Mutational analysis of a minibinder against a DUF1843 domain-containing protein

The target was a DUF1843 domain-containing protein from Methylobacteriaceae, or possibly one domain of it. Its site was a mostly helical surface on which hydrophobic side chains lay among charged and polar ones.

Target sequence: MRGYEGNAQVMADVATVIEQAQREGRDLATALRIARVTLAYVSGPEPEPDQARALEALDQQLRALSD

Starting minibinder, 94 residues: SLSYEERKKEFKDLVKELFPNAPEEAIEIIVDIIDKLAKKNSPDVEKDVEEAEKELIEKLKNFGIPEEYVKALFSLIKPLVIRVLEAKVEAKLA

Predicted complex (target, then binder):
Amino acid sequence: MRGYEGNAQVMADVATVIEQAQREGRDLATALRIARVTLAYVSGPEPEPDQARALEALDQQLRALSD
Amino acid sequence: SLSYEERKKEFKDLVKELFPNAPEEAIEIIVDIIDKLAKKNSPDVEKDVEEAEKELIEKLKNFGIPEEYVKALFSLIKPLVIRVLEAKVEAKLA
Repeated sequence: MRGYEGNAQVMADVATVIEQAQREGRDLATALRIARVTLAYVSGPEPEPDQARALEALDQQLRALSD
Repeated sequence: SLSYEERKKEFKDLVKELFPNAPEEAIEIIVDIIDKLAKKNSPDVEKDVEEAEKELIEKLKNFGIPEEYVKALFSLIKPLVIRVLEAKVEAKLA
């Protein structure tokens, strides 16, 4: 339960970054990359479990877009 | 499954895209301030983020970089940065 709620909160913050990037005129792929690159670095060398799961989800979304 | 060093390099490349006319020394200052912010672990993350933004504005004046560029960077990443760092601080206090 706790990990599920934490992951949902991280993903809501990711959506906020994506929305702001799109308001600045960036396409979805770029907005996703901004969110992923920011989360990956700011999470630090030892990300919390929910941050690690969110990173994995973003990586999967970005790989899907690169098809 | 990128190493922390690879994630830092990706972030540096992103900063170069957001500040395309900034010299390498300025890019390094931006990345260094975000790195210090990410590692600070103090209980008032919002204050830390505000101080980091102010420090960056001051340091980049020497390179002629308009403060609007720094404000745009922080406006873009701030919600995620604050949430991630507050979660890490809270986990350490638990």

Binder helices 1, 2 and 4 formed the starting interface. Each design was made from, and compared with, the best one so far, called the baseline. All structures and changes in binding came from computational prediction, and none was measured experimentally.

1. L73Y replaced a helix 4 leucine that had no consistent contact with the target. Computed binding went up, and this design became the baseline. The tyrosine packed against target I34 and hydrogen-bonded to target T38, while binder L18, A38 and A72 also gained contacts. Its longer, hydroxyl-tipped side chain probably suited a patch offering both a hydrophobic surface and a polar partner.

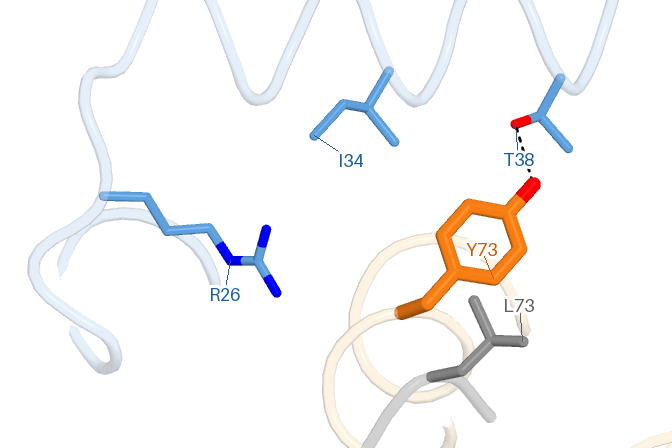
L73Y, with the old side chain in gray, the new one in orange, and target R26, I34 and T38 in blue. Each close-up shows one of several predicted models, with close polar atoms joined by dashes; the text goes by what most predictions agree on, which may be fewer bonds.

2. Y4N in helix 1 was combined with V81H and K88L in helix 4. Binder Y4 had rested against target Y41, G44 and P45, V81 had grazed target T38 and V42, and K88 had hydrogen-bonded to the target V42 backbone. The modelled interface deteriorated, and the baseline was kept. H81 packed against target V42, but N4 only brushed target P45 and L88 made no lasting contact. Lost packing, the lost hydrogen bond or a polar ring against valine could each have contributed.

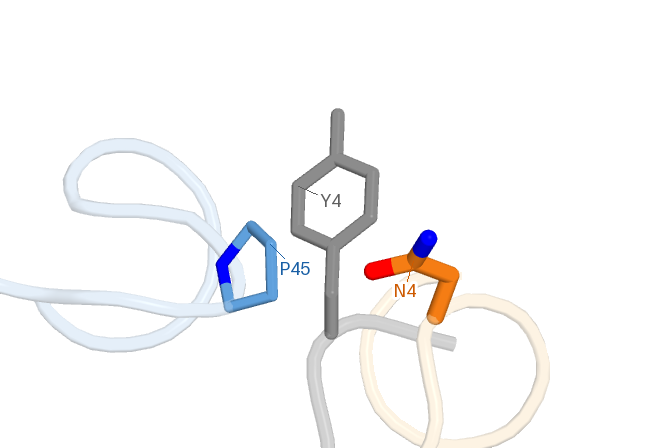
Y4N near target P45, with the old binder superimposed on the new pose.

3. I34E put a charge on binder helix 2, where the isoleucine had lightly touched target Y41 and V42. Computed binding went down, so the mutation was dropped. The glutamate made only marginal contact with target Y41, and helix 1 lost some packing. A carboxylate was probably a poor match for this largely nonpolar patch.

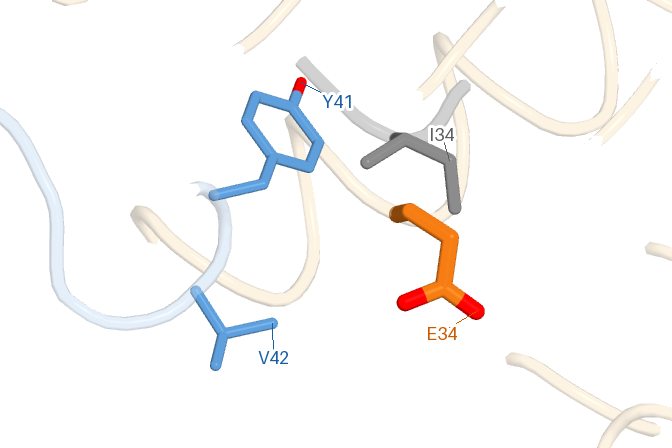
Binder I34E beside target Y41 and V42.

4. E10T and F11N in helix 1 were made with A87G in helix 4. E10 had formed a salt bridge with target R36 and touched target V37, F11 had covered target V37, T38 and Y41, and A87 had skimmed target Q51. Computed binding went down sharply, and the design was discarded. The binder could not be placed with confidence, so no new contacts could be assigned. Losing aromatic packing and a salt bridge together was a plausible cause, although glycine may also have weakened helix 4.

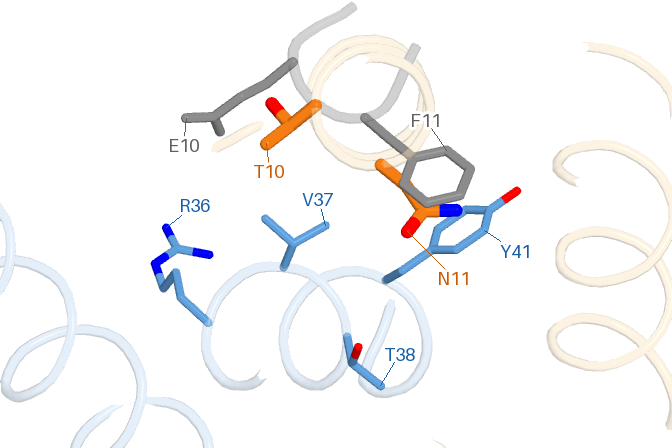
F11N and E10T with target R36, V37, T38 and Y41.

5. A38V enlarged a helix 2 alanine that sat against target V42. Computed binding was essentially unchanged, and the baseline retained alanine. Valine met the same target residue, with a mix of gains and losses elsewhere, so the added bulk appeared to be tolerated without benefit.

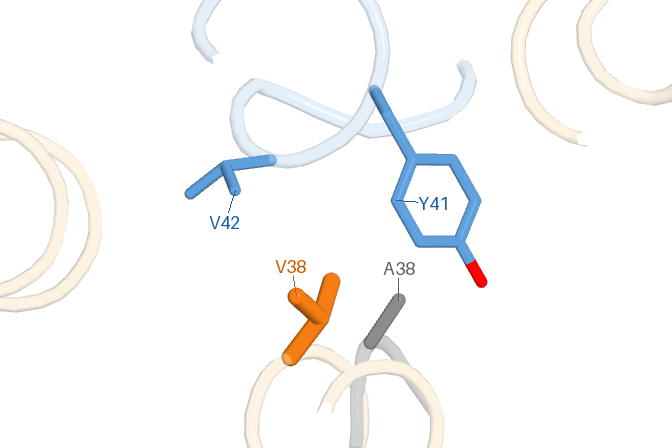
A38V with target Y41 and V42.

6. Y4K was combined with the helix 4 mutations L76I and I77L. Y4 had contacted target Y41, G44 and P45, L76 had lain against target Q20, R26, A31 and I34, and I77 had touched target T38. The modelled interface deteriorated markedly, and the baseline stood. K4 had no stable partner, I76 no longer reached target Q20, and L77 still met target T38. Binder E10 lost its salt bridge and Y73 its hydrogen bond. Altered branching on helix 4 may have shifted the fit, but the three mutations' effects could not be separated.

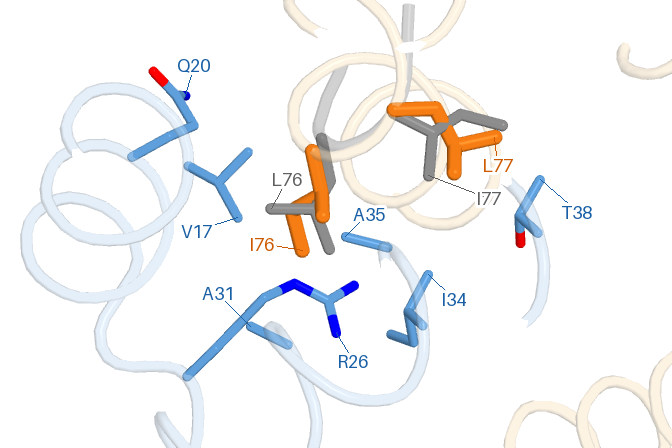
L76I and I77L among target residues including Q20, R26, A31, I34 and T38.

7. I77V shortened by one carbon the side chain resting on target T38. The modelled interface improved, and the mutation joined L73Y in the baseline. Valine kept the same partner and no other contacts changed, so they did not explain the gain. A smaller side chain may simply have fitted more easily.

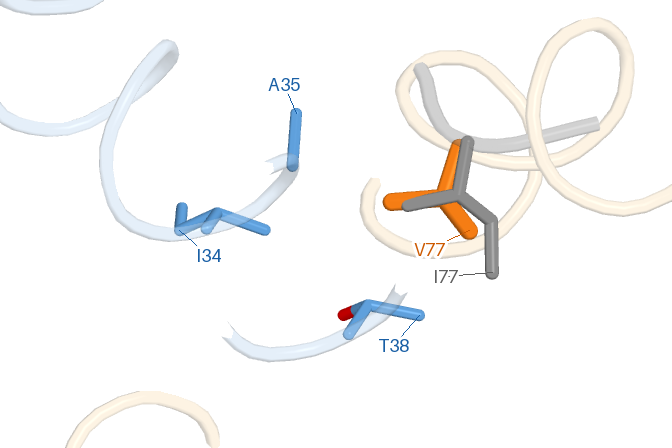
I77V with target I34, A35 and T38.

8. V84I lengthened a helix 4 valine that packed against target L39 and made a backbone hydrogen bond with target Q51. Computed binding went down, and the design was set aside. Isoleucine preserved both interactions and added packing against target Q51, leaving no evident reason for the decline.

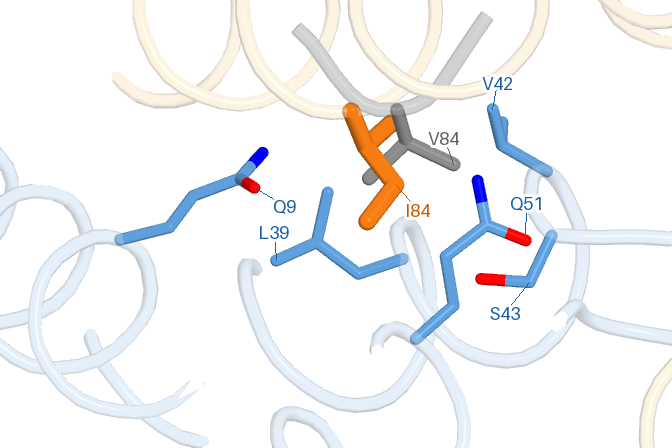
V84I with target Q9, L39, V42, S43 and Q51.

9. D35L replaced a helix 2 aspartate that both touched and hydrogen-bonded to target Y41. The modelled interface deteriorated, so aspartate stayed. Leucine maintained the packing, and binder V31 gained packing and a backbone hydrogen bond with target Y41. These apparently did not make up for removing a polar partner for the tyrosine hydroxyl.

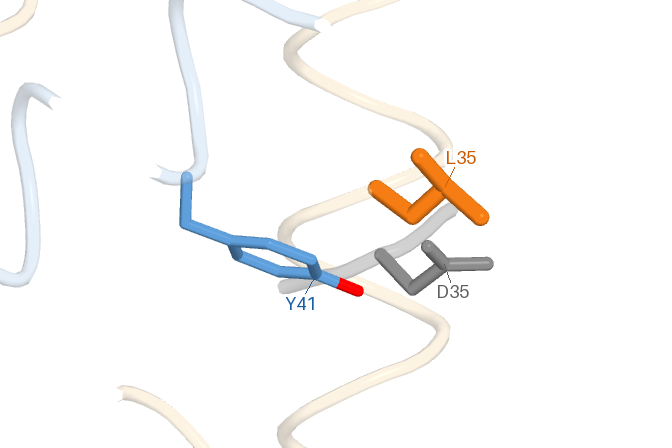
D35L next to target Y41.

10. Y4K and D13E in binder helix 1 were made together with V84I. Y4 had lain against target Y41, G44 and P45, binder D13 had lacked a regular partner, and V84 had engaged target L39 and Q51. Computed binding went up, and all three mutations entered the baseline. I84 now packed against target L39, V42 and S43, E13 just reached target R33, and K4 made no persistent contact. Binder R7 traded its hydrogen bonds to the target backbone for packing against target G44 and P45. Because V84I alone had been unfavorable, the gain presumably came from the helix 1 mutations or from the combination.

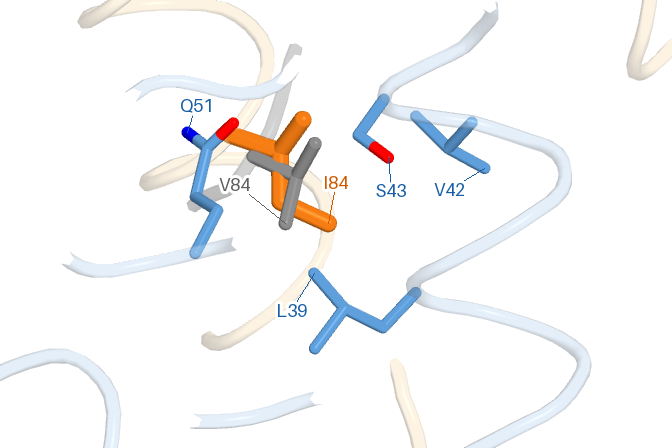
V84I with target L39, V42, S43 and Q51.

11. R7W replaced the helix 1 arginine lying along target A40, G44 and P45. Computed binding went down steeply, and the mutation was rejected. Tryptophan contacted target R36, V37 and A40, while binder E10 lost its packing against target V37. The bulky, rigid ring seemed unable to follow the flexible arginine to the target loop at G44 and P45.

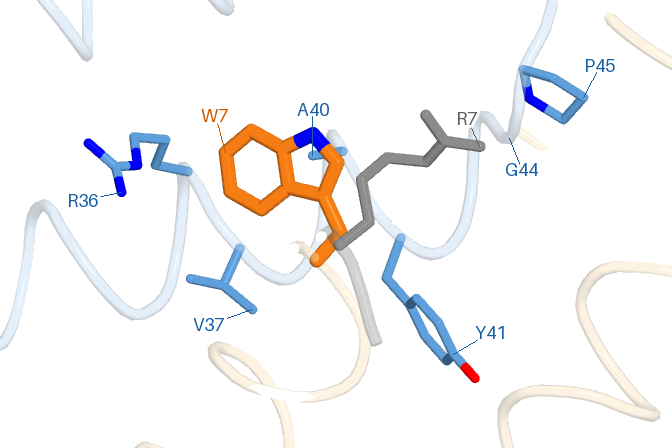
R7W with target R36, V37, A40, Y41, G44 and P45.

12. L85A trimmed a helix 4 leucine that rested on target V42. The modelled interface deteriorated substantially, and leucine was retained. Alanine made no reliable contact, binder E10 lost its salt bridge, and binder V31 and I34 lost interactions with target Y41. The leucine probably helped seat the wider interface as well as covering the target valine.

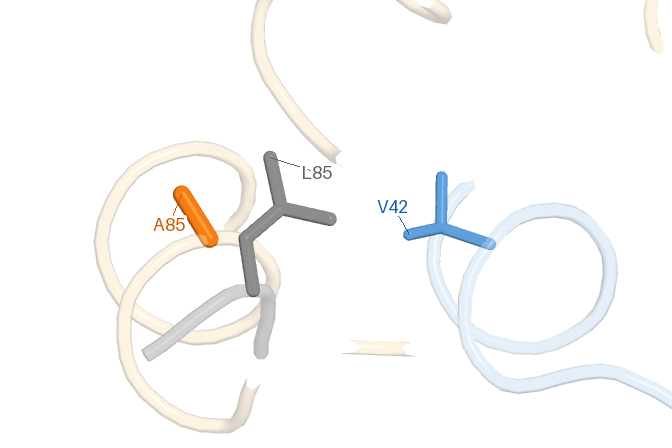
L85A opposite target V42.

13. P79I exchanged a helix 4 proline that only grazed target D13. Computed binding stayed about level, and the baseline was unchanged. Isoleucine packed against that aspartate, but a hydrocarbon beside a charged group probably offered little.

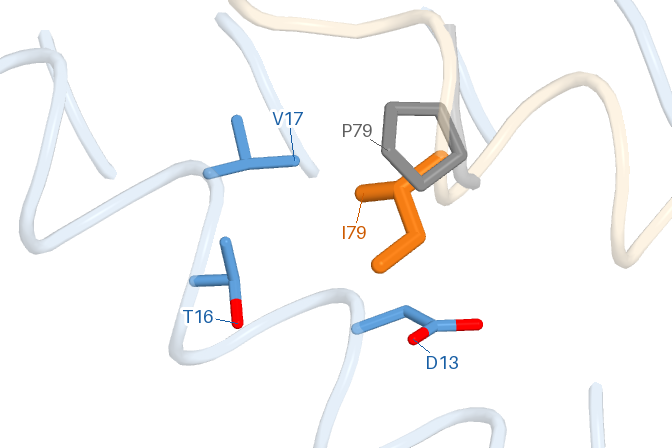
P79I with target D13, T16 and V17.

14. I84G removed the side chain covering target L39, V42 and S43. Computed binding went down by a wide margin, and isoleucine was kept. Glycine made only a backbone hydrogen bond with target Q51, and binder R7 and E10 also lost interactions. The likely cost was the missing hydrophobic packing, perhaps compounded by glycine's low helix propensity.

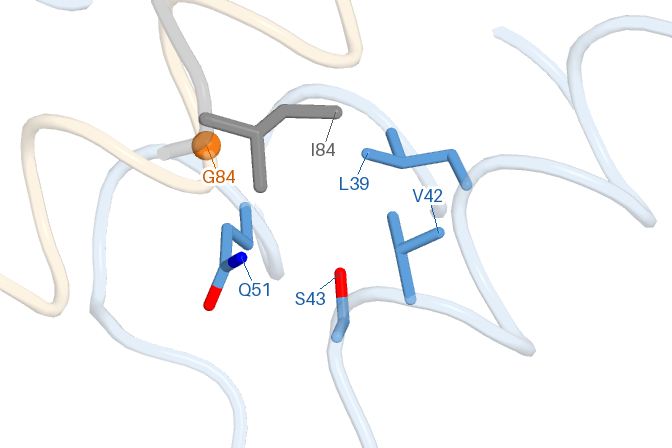
I84G with target L39, V42, S43 and Q51.

15. Y73H substituted a smaller ring for the tyrosine hydrogen-bonded to target T38. The modelled interface deteriorated greatly, and the design was dropped. Histidine merely brushed target R26. It was probably too short to reach the threonine, consistent with the earlier advantage of tyrosine over leucine.

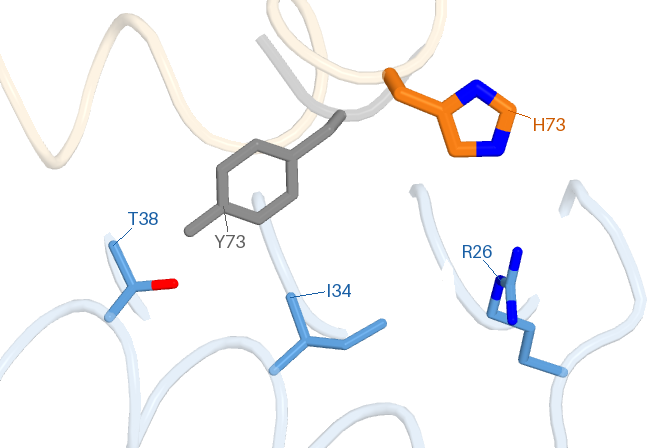
Y73H with target R26, I34 and T38.

16. L80I moved the branch point of a helix 4 side chain nestled against target D13, V14 and V17. Computed binding went down considerably, so leucine remained. Isoleucine touched target D13 and L39 but left target V14 and V17, and binder V81 and I84 both came off target V42. Since the two side chains are isomers, shape was the likely cause.

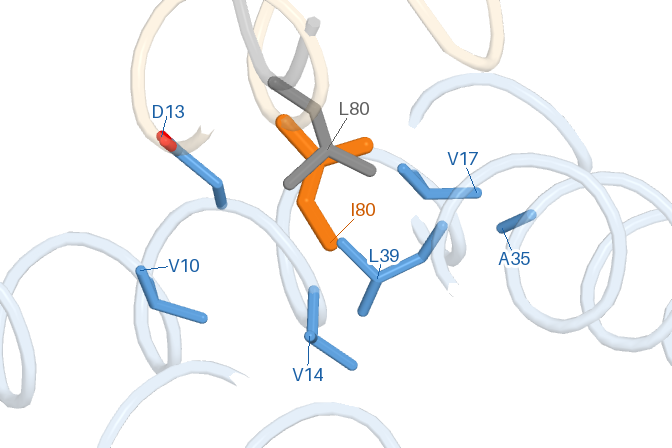
L80I with target V10, D13, V14, V17, A35 and L39.

The best design overall was design 10, which carried Y4K, D13E, L73Y, I77V and V84I. Its computed binding was far above that of the starting minibinder, and its interface was predicted with confidence.

Final sequence: SLSKEERKKEFKELVKELFPNAPEEAIEIIVDIIDKLAKKNSPDVEKDVEEAEKELIEKLKNFGIPEEYVKAYFSLVKPLVIRILEAKVEAKLA

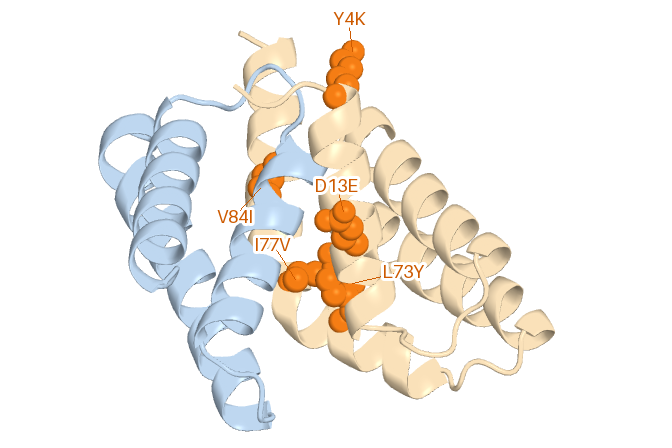
The final complex, with the target in pale blue, the binder in pale orange and the side chains that differ from the start as orange spheres.

Taken together, the predictions favored closely fitted, mostly hydrophobic side chains on binder helix 4. These were tyrosine at 73 to hydrogen-bond with target T38, a compact valine at 77, leucine at 80 against target V14 and V17, and leucine at 85 against target V42. Position 84 called for an aliphatic side chain on target L39, with isoleucine favored only in the company of Y4K and D13E.

On helix 1, the preferred design placed a long, flexible R7 along the target loop, F11 on target V37 and Y41, and the acidic E10 and E17 opposite target R36 and R33. Of these, only R7 was tested alone. Helix 2 fared better with aspartate than leucine at 35, beside target Y41, while larger hydrophobic side chains at binder positions 38 and 79 made little difference. The predictions disfavored glutamate at binder position 34, tryptophan at 7, histidine at 73, isoleucine at 80 and truncation at 84 or 85.